# A nanobody on the helical face of a bacterial peroxiredoxin

One aspartate gives this binding site its character. It sits in a loop beside small, greasy helix residues, and in the starting complex three positively charged side chains of the binder reach it. The target is a bacterial peroxiredoxin, the binder a nanobody, a single antibody domain that binds through three loops (CDR1 to CDR3) and some framework residues.

Target sequence: MAKKLLIMLVNTDPRNGEELGAPFFQASVAAAMDYEVEVVCTATAGRLMKKGVAEKLVVKEGSPKTVYDFIKEAHEAGVKFLCCSPNLDLFDMTKEDLIPECSGIVGGAYVIEEVMEGDNTKVLSY
Starting nanobody sequence: QVQLQESGGGLVQAGGSLRLSCAASGSTSIFHWMGWYRQAPGKQREFVAISSLLFPFYAGSVKGRFTISRDNAKNTVYLQMNSLEPEDTAVYYCNVRQNQVKYWGQGTQVTVSA

Here is the predicted structure of the unmutated complex.
Amino acid sequence: MAKKLLIMLVNTDPRNGEELGAPFFQASVAAAMDYEVEVVCTATAGRLMKKGVAEKLVVKEGSPKTVYDFIKEAHEAGVKFLCCSPNLDLFDMTKEDLIPECSGIVGGAYVIEEVMEGDNTKVLSY
Amino acid sequence: QVQLQESGGGLVQAGGSLRLSCAASGSTSIFHWMGWYRQAPGKQREFVAISSLLFPFYAGSVKGRFTISRDNAKNTVYLQMNSLEPEDTAVYYCNVRQNQVKYWGQGTQVTVSA
Repeated sequence: MAKKLLIMLVNTDPRNGEELGAPFFQASVAAAMDYEVEVVCTATAGRLMKKGVAEKLVVKEGSPKTVYDFIKEAHEAGVKFLCCSPNLDLFDMTKEDLIPECSGIVGGAYVIEEVMEGDNTKVLSY
Repeated sequence: QVQLQESGGGLVQAGGSLRLSCAASGSTSIFHWMGWYRQAPGKQREFVAISSLLFPFYAGSVKGRFTISRDNAKNTVYLQMNSLEPEDTAVYYCNVRQNQVKYWGQGTQVTVSA
């Protein structure tokens, strides 16, 4: 029985806010269903963890809700947002640049261990 | 500490309706997540419905029959249950979430007779 949902944002460009609706919706629903939920922001999606970025993005044009609003709601539900450590160097970020909803920084070893050794972990990639 | 009080449970015939209420106290902040879970005898607790400040979510088994709503001024969440079936019989628990902490009510019994 799966107990953890790991959502990887790999191919998601946050400038195309429509791509973020599904992963944040799935994360929030899974947390509401009492699963342990982690969202790992990699590649260009790593910018979502930097202060000042997500609050300027929308999932749907014309919506009063920002991407940051969705992050805050997911975080309140219990979703842990994780930043991939190479993204800090890639985007010239320090730990102090991270939004408070970011629960931590992880590297490739963490992700590989979860995927390959986590018998109770299921993965969705976006 | 956050306290949750459920009410509105009872016995109802199949096809009938009930409205559950859950009042939260012990916090000055609005709760972003308020919702309902249920547990039938011998089964694990299951998700029924939850409402964020953005939108509601429903379990597939209740979608279209149950409606969640909230009154943020009263820190109260409601569950309107229509077209009740015997399979809806369970103890219904209120849940709120704040700062990644989950708070649970003590439950209210809903019994749907054939």

Numbering runs sequentially along each chain, not by an antibody scheme. The complexes are computer models, and every verdict on binding is a prediction drawn from them, not a measurement.

The aspartate is the target's Asp34, paired with the binder's Arg45, Arg97 and Lys102. Nearby, the target offers a greasy patch (Phe25, Val29, Ala32, Phe70) and a helix rich in charge (Lys72, Glu73, Glu76). CDR1 lies mainly along that helix, CDR2 covers the greasy patch, and CDR3 reaches Asp34 and the stretch from His75 to Val79. Each variant carries two changes, so its result belongs to the pair.

## p.His32Tyr + p.Trp33Leu

Both changes are in CDR1. In the starting design, His32 packs against the target's Glu76, while Trp33 packs against Ser28, Ala32, Glu73, Glu76 and Ala77 and its side chain hydrogen-bonds to the backbone of Glu73.

Regarding the target, this variant is predicted to be a far better binder than the starting design. Both changes are carried forward. Tyr32 now lies against Lys72, Glu73 and Glu76; Leu33 keeps only Glu73 and Ala77. In CDR2, Leu53 gains Lys65, Asp69 and Phe70. Tyrosine's larger aromatic surface probably helps, though the pair shares the credit.

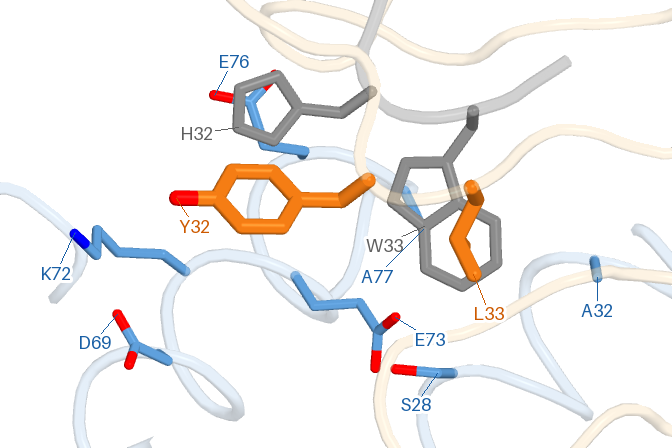
p.His32Tyr + p.Trp33Leu, with the old side chains in gray, the new ones in orange and target residues, including Lys72, Glu73 and Glu76, in blue. Throughout, dashed lines are the polar contacts of just the one model drawn; only those that persist from model to model count as bonds in the text.

## p.Tyr32Leu + p.Leu33Met

The same two CDR1 positions change again. Tyr32 packs on Lys72, Glu73 and Glu76, and Leu33 on Glu73 and Ala77.

Binding to the target is predicted to be impaired, so the best design so far stands. Leu32 retains Lys72 and Glu76 but loses Glu73, Met33 keeps both of its neighbors, and Leu53 lets go of Lys65. The loss of tyrosine's aromatic surface is a plausible reason.

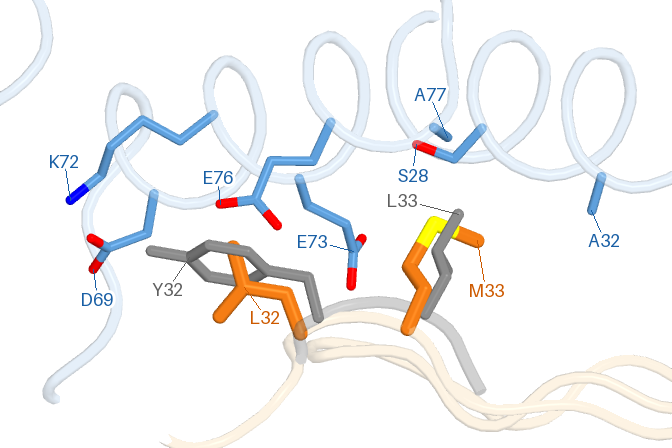
p.Tyr32Leu + p.Leu33Met beside the target's Lys72, Glu73, Glu76 and Ala77.

## p.Arg97Tyr + p.Gln98Arg

Now CDR3. Arg97 forms a salt bridge with Asp34, hydrogen-bonds through its side chain to the backbone of Ala31, Ala32 and Ala77, and packs on the latter two. Gln98 only grazes Glu76.

The complex is predicted to bind about as tightly as the best design so far, which is kept unchanged. Tyr97 holds only Ala77, while Arg98 forms a salt bridge with Glu76. One charge pair is lost and another gained, which may be why the two designs come out level in the prediction.

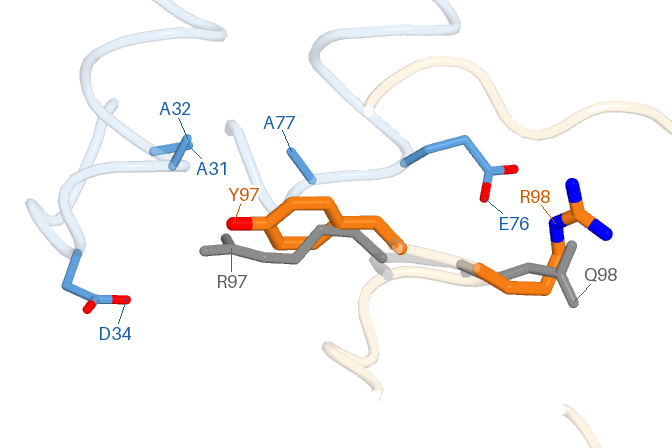
p.Arg97Tyr + p.Gln98Arg near the target's Asp34, Glu76 and Ala77.

## p.Leu33Phe + p.Asn99Leu

Leu33 in CDR1 packs on Glu73 and Ala77. Asn99 in CDR3 uses its backbone to hydrogen-bond to Glu76.

The predicted affinity falls, and by a wide margin; neither change is kept. Yet Phe33 touches the same two residues and Leu99 keeps the backbone bond. The visible loss is in CDR2, where Leu53 gives up Lys65, Asp69 and Phe70. Phenylalanine's extra bulk may disturb that neighboring loop, but the contacts don't settle it.

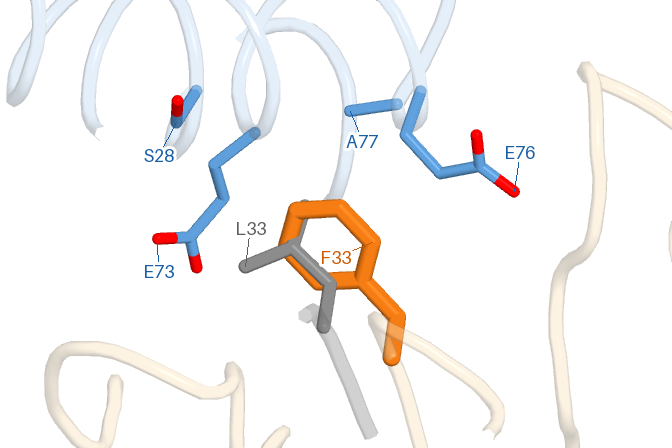
p.Leu33Phe beside the target's Glu73 and Ala77.

## p.Tyr32Lys + p.Leu54Phe

Tyr32 packs on Lys72, Glu73 and Glu76. Leu54, in CDR2, packs on Phe25 and Phe70.

In this model, the pair appears to leave the binder worse at binding the target, and the best design so far remains. Lys32 does form a salt bridge with Glu76, but its broad packing is gone. Phe54 reaches Lys65 and Phe70 and loses Phe25, perhaps because the larger ring fits the greasy patch less well.

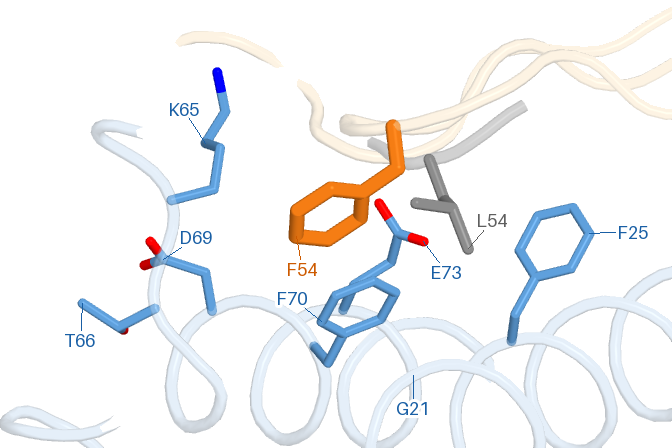
p.Leu54Phe among the target's Phe25, Lys65 and Phe70.

## p.Tyr32Leu + p.Phe57Ser

Tyr32 has its usual three neighbors on the charged helix. Phe57, at the far end of CDR2, packs on Phe25 and Val29.

Regarding the target, this variant is predicted to be a worse binder than the best design so far, and is set aside. Leu32 touches only Glu73, and Ser57 only Val29. Serine is small and polar, so it probably covers the greasy patch poorly.

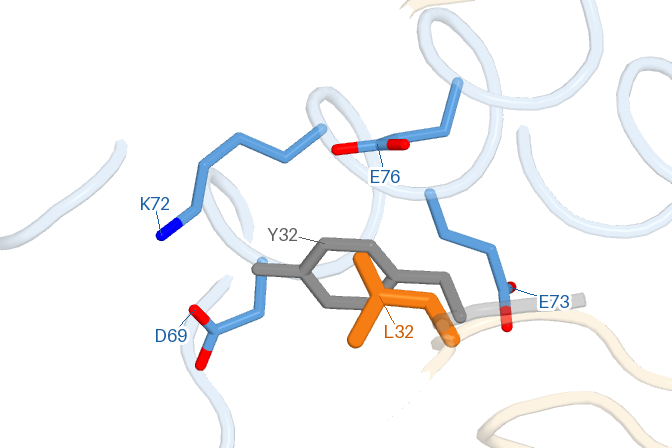
p.Tyr32Leu beside the target's Lys72, Glu73 and Glu76.

## p.Tyr32Lys + p.Phe55Ile

Tyr32 again packs on Lys72, Glu73 and Glu76, while Phe55 in CDR2 packs on Phe25.

Binding to the target is predicted to be impaired, and neither change is carried forward. Lys32 is left with only slight contact with the three helix residues and no salt bridge. Ile55 still packs on Phe25. Both changes remove an aromatic ring, which likely costs packing surface.

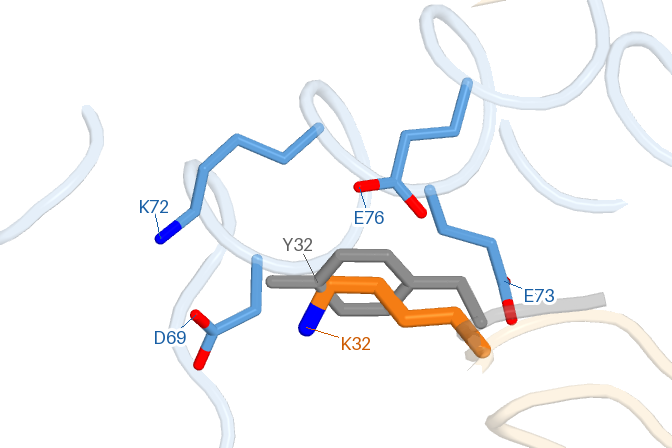
p.Tyr32Lys beside the target's Lys72, Glu73 and Glu76.

## p.Ser29Glu + p.Leu33Trp

Ser29, in CDR1, has no steady contact with the target. Leu33 packs on Glu73 and Ala77.

The complex is predicted to bind far less tightly than the best design so far, which stays in place. Trp33 gains Ser28, Ala32 and a side-chain hydrogen bond to the backbone of Glu73; Glu29 still touches nothing steadily. But Tyr32 loses its packing on Lys72, and Leu53 loses Lys65 and Asp69. The bulky tryptophan may crowd out contacts worth more than its own.

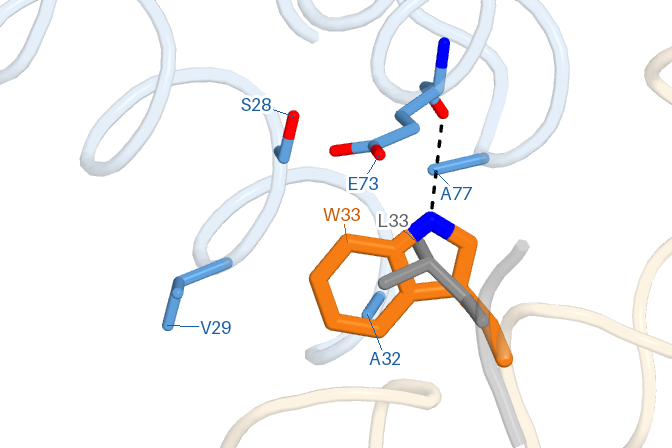
p.Leu33Trp near the target's Ser28, Ala32, Glu73 and Ala77.

## p.Ser52Gly + p.Gln98His

Both residues sit at the edge of the contact: Ser52 in CDR2 lightly meets Phe25 and Glu73, and Gln98 in CDR3 lightly meets Glu76.

The predicted affinity goes down, and the best design so far is retained. Gly52 has only a faint contact with Glu73, and His98 is no closer to Glu76 than glutamine was. Elsewhere, Leu54 loses Phe25 and Gln100 a bond to the backbone of Val79. Glycine, lacking a side chain, may leave CDR2 less well held.

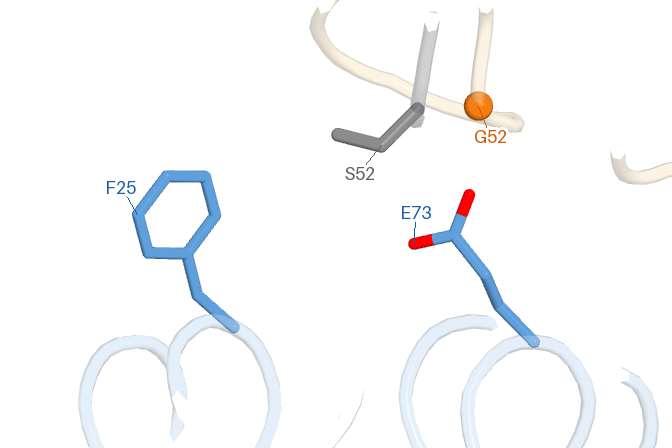
p.Ser52Gly near the target's Phe25 and Glu73.

## p.Ile50Val + p.Arg97Tyr

Ile50, in CDR2, packs on Ala32. Arg97 has its salt bridge with Asp34, its side-chain bonds to the backbone of Ala31, Ala32 and Ala77, and its packing on the last two.

In this model, the pair appears to leave the binder better at binding the target. Both changes are carried forward. Val50 still packs on Ala32. Tyr97 hydrogen-bonds to the backbone of Ala31 and packs on Ala77, while the binder's Tyr37 gains a hydrogen bond to Asp34, which may partly replace the lost charge pair. Neither change can be credited alone.

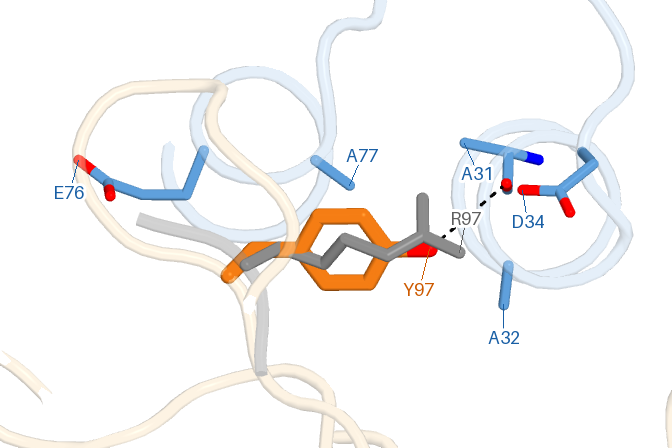
p.Arg97Tyr near the target's Ala31, Asp34 and Ala77.

## p.Leu33Asn + p.Leu53Ser

In this new reference, Leu33 packs on Ser28 and Glu73. Leu53 packs on Lys65, Asp69, Phe70 and Glu73, and its backbone hydrogen-bonds to Glu73.

Regarding the target, this variant is predicted to be a much worse binder than the best design so far, which is unchanged. Neither Asn33 nor Ser53 can be placed reliably in the model, so their contacts are unknown. Two greasy side chains give way to polar ones, which probably sacrifices packing.

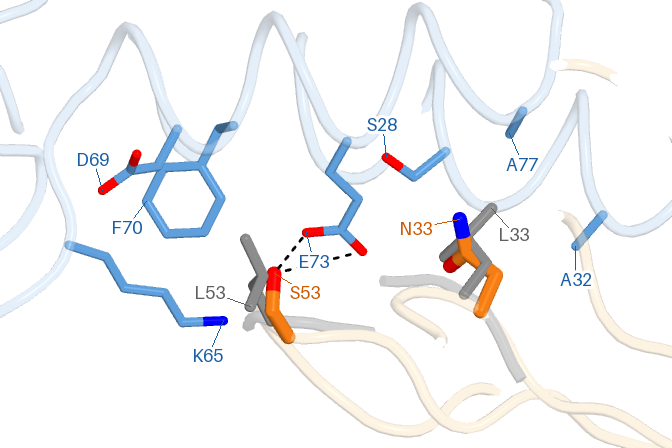
p.Leu33Asn + p.Leu53Ser near the target's Ser28, Lys65, Phe70 and Glu73.

## p.Val50Met + p.Val101Gly

Val50 packs on Ala32; Val101, in CDR3, makes only light contact with Glu76.

Binding to the target is predicted to be impaired, and both valines stay. Met50 scarcely meets Ala32, although the binder's Phe57 moves onto it, and Gly101 is as peripheral as valine was. Tyr37 also loses its bond to Asp34. Methionine's longer, more flexible chain may suit the small alanine less well.

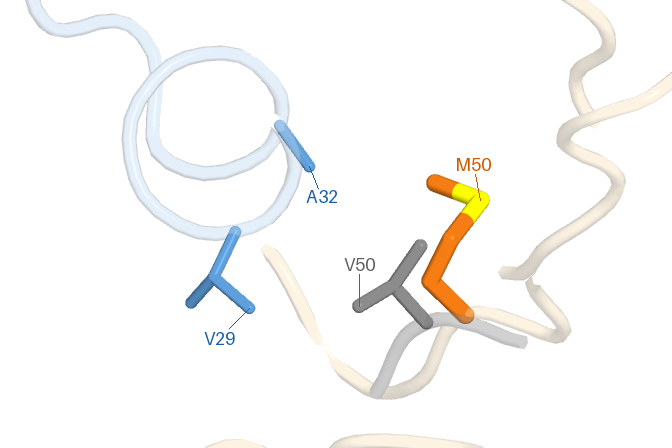
p.Val50Met near the target's Val29 and Ala32.

## p.Gln100Leu + p.Lys102Ile

Both are in CDR3. Gln100 hydrogen-bonds to His75, packs on His75 and Gly78, and shares a backbone-to-backbone bond with Glu76. Lys102 forms a salt bridge with Asp34.

The complex is predicted to bind less tightly than the best design so far, so neither change is adopted. Leu100 keeps the backbone bond and packs on His75 and Glu76, but loses the bond to His75. Ile102 has no steady contact. An uncharged side chain cannot form a salt bridge with Asp34, a likely part of the cost.

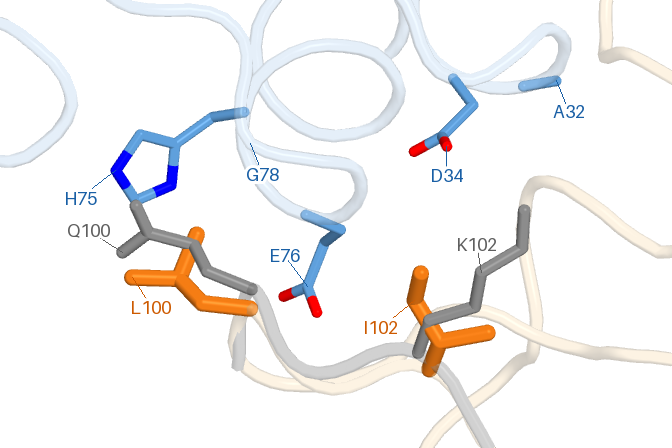
p.Gln100Leu + p.Lys102Ile near the target's Asp34, His75 and Glu76.

## p.Tyr32Lys + p.Leu54Ile

Tyr32 packs on Lys72, Glu73 and Glu76; Leu54 now packs on Gly21, Phe25 and Phe70.

The predicted affinity drops sharply, and the best design so far holds. Lys32 merely skims its three helix neighbors, and Ile54 keeps Phe70 alone. Isoleucine is as greasy as leucine but differently branched, so shape may matter here, alongside the lost aromatic ring.

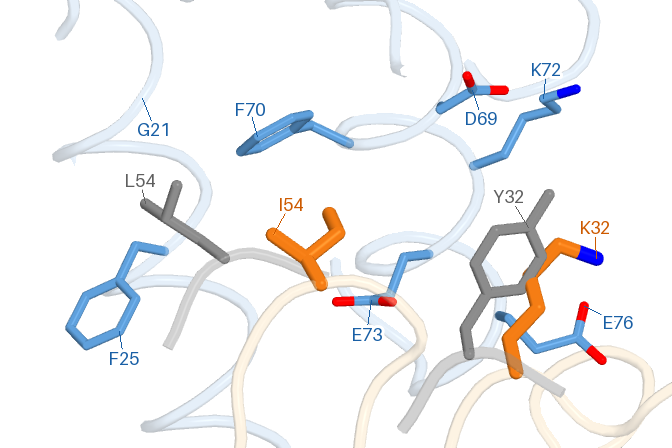
p.Tyr32Lys + p.Leu54Ile near the target's Phe25, Phe70, Lys72 and Glu76.

## p.Val50Ile + p.Leu53Pro

Val50 packs on Ala32. Leu53 covers Lys65, Asp69, Phe70 and Glu73, with a backbone hydrogen bond to Glu73.

In this model, the pair appears to leave the binder much worse at binding the target, and it is not kept. The model cannot settle either new side chain, so no contacts can be read. Proline stiffens the backbone, which may unsettle the loop.

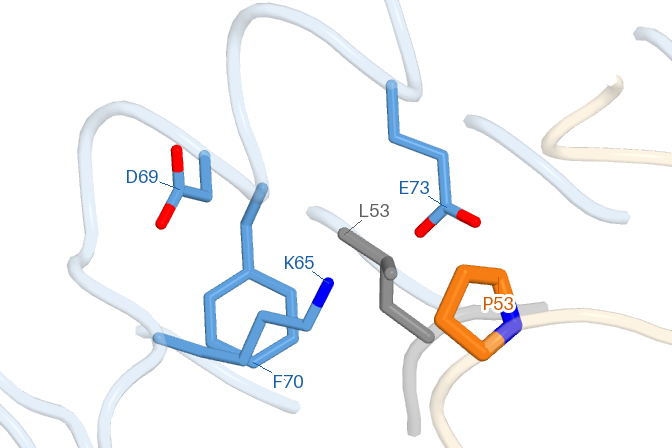
p.Leu53Pro near the target's Lys65, Asp69, Phe70 and Glu73.

## p.Leu53Asp + p.Gln100Met

Leu53 has the same four neighbors and backbone bond. Gln100 bonds to and packs on His75, packs on Gly78, and pairs backbone to backbone with Glu76.

Regarding the target, this variant is predicted to be a far worse binder than the best design so far, which persists. Asp53 forms a salt bridge with Lys65 but loses its other neighbors. Met100 loses only the side-chain bond to His75. A negative charge close to Asp69 and Glu73 is probably unwelcome.

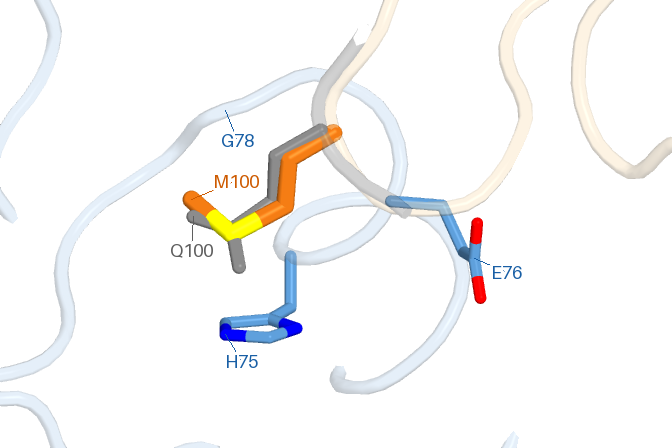
p.Gln100Met near the target's His75, Glu76 and Gly78.

## p.Ser52Ala + p.Leu54Ile

Ser52 lightly meets Phe25 and Glu73, and Leu54 packs on Gly21, Phe25 and Phe70.

Binding to the target is predicted to be impaired, and the best design so far is not replaced. Ala52 packs on Phe25, and Ile54 keeps all three neighbors. Phe47 loses Ala32 while Tyr97 gains it. These contacts don't explain the result.

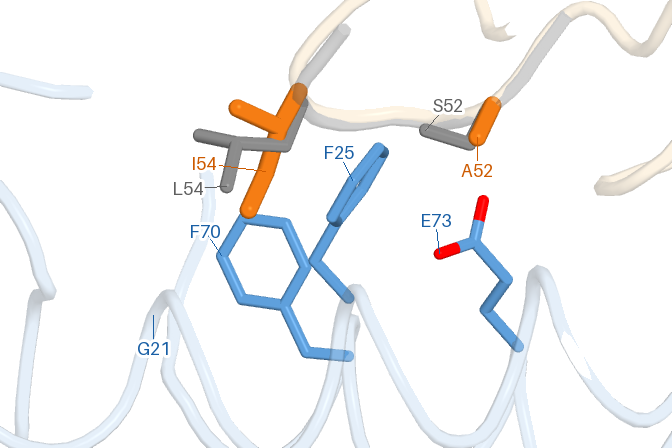
p.Ser52Ala + p.Leu54Ile near the target's Gly21, Phe25, Phe70 and Glu73.

## The final design

The overall best is the starting nanobody with p.His32Tyr, p.Trp33Leu, p.Ile50Val and p.Arg97Tyr, predicted to bind far better than the start.

Final nanobody sequence: QVQLQESGGGLVQAGGSLRLSCAASGSTSIFYLMGWYRQAPGKQREFVAVSSLLFPFYAGSVKGRFTISRDNAKNTVYLQMNSLEPEDTAVYYCNVYQNQVKYWGQGTQVTVSA

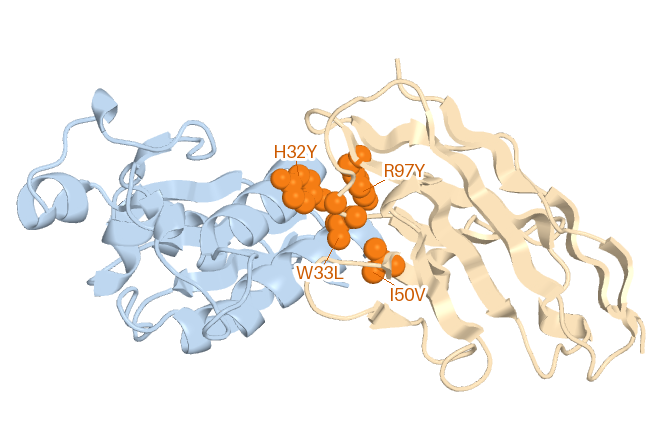
The whole final complex, with the target in pale blue, the binder in pale orange and the side chains that differ from the start as orange spheres.

## What this target wants from a binder

Because changes came in pairs, these lessons are what the predictions favor, not proven rules for single positions.

Along the charged helix, they favor an aromatic tyrosine at position 32, lying across Lys72, Glu73 and Glu76. Leucine and lysine there appear only in variants predicted to bind less well, even when lysine gains a salt bridge. Position 33 favors a mid-sized greasy leucine: tryptophan, phenylalanine, methionine and asparagine all accompany predicted losses, and tryptophan does so despite touching more.

Over the greasy patch, CDR2 favors leucine at 53 and 54 and phenylalanine at 55 and 57. Serine, proline and aspartate at 53 all coincide with large predicted losses. Valine at 50 suits small Ala32 in the best design, while replacing it with methionine or isoleucine comes with a predicted drop in affinity, though each time alongside a second change.

In CDR3, lysine at 102 supplies a positive charge for Asp34, and glutamine at 100 can both bond to and pack on His75. Position 97 is more forgiving: tyrosine replaces arginine once with no clear predicted change and once in a design predicted to be better. The broad warning is to avoid polar or charged replacements in the greasy patch, added bulk at 33, and judging a change by its number of contacts alone.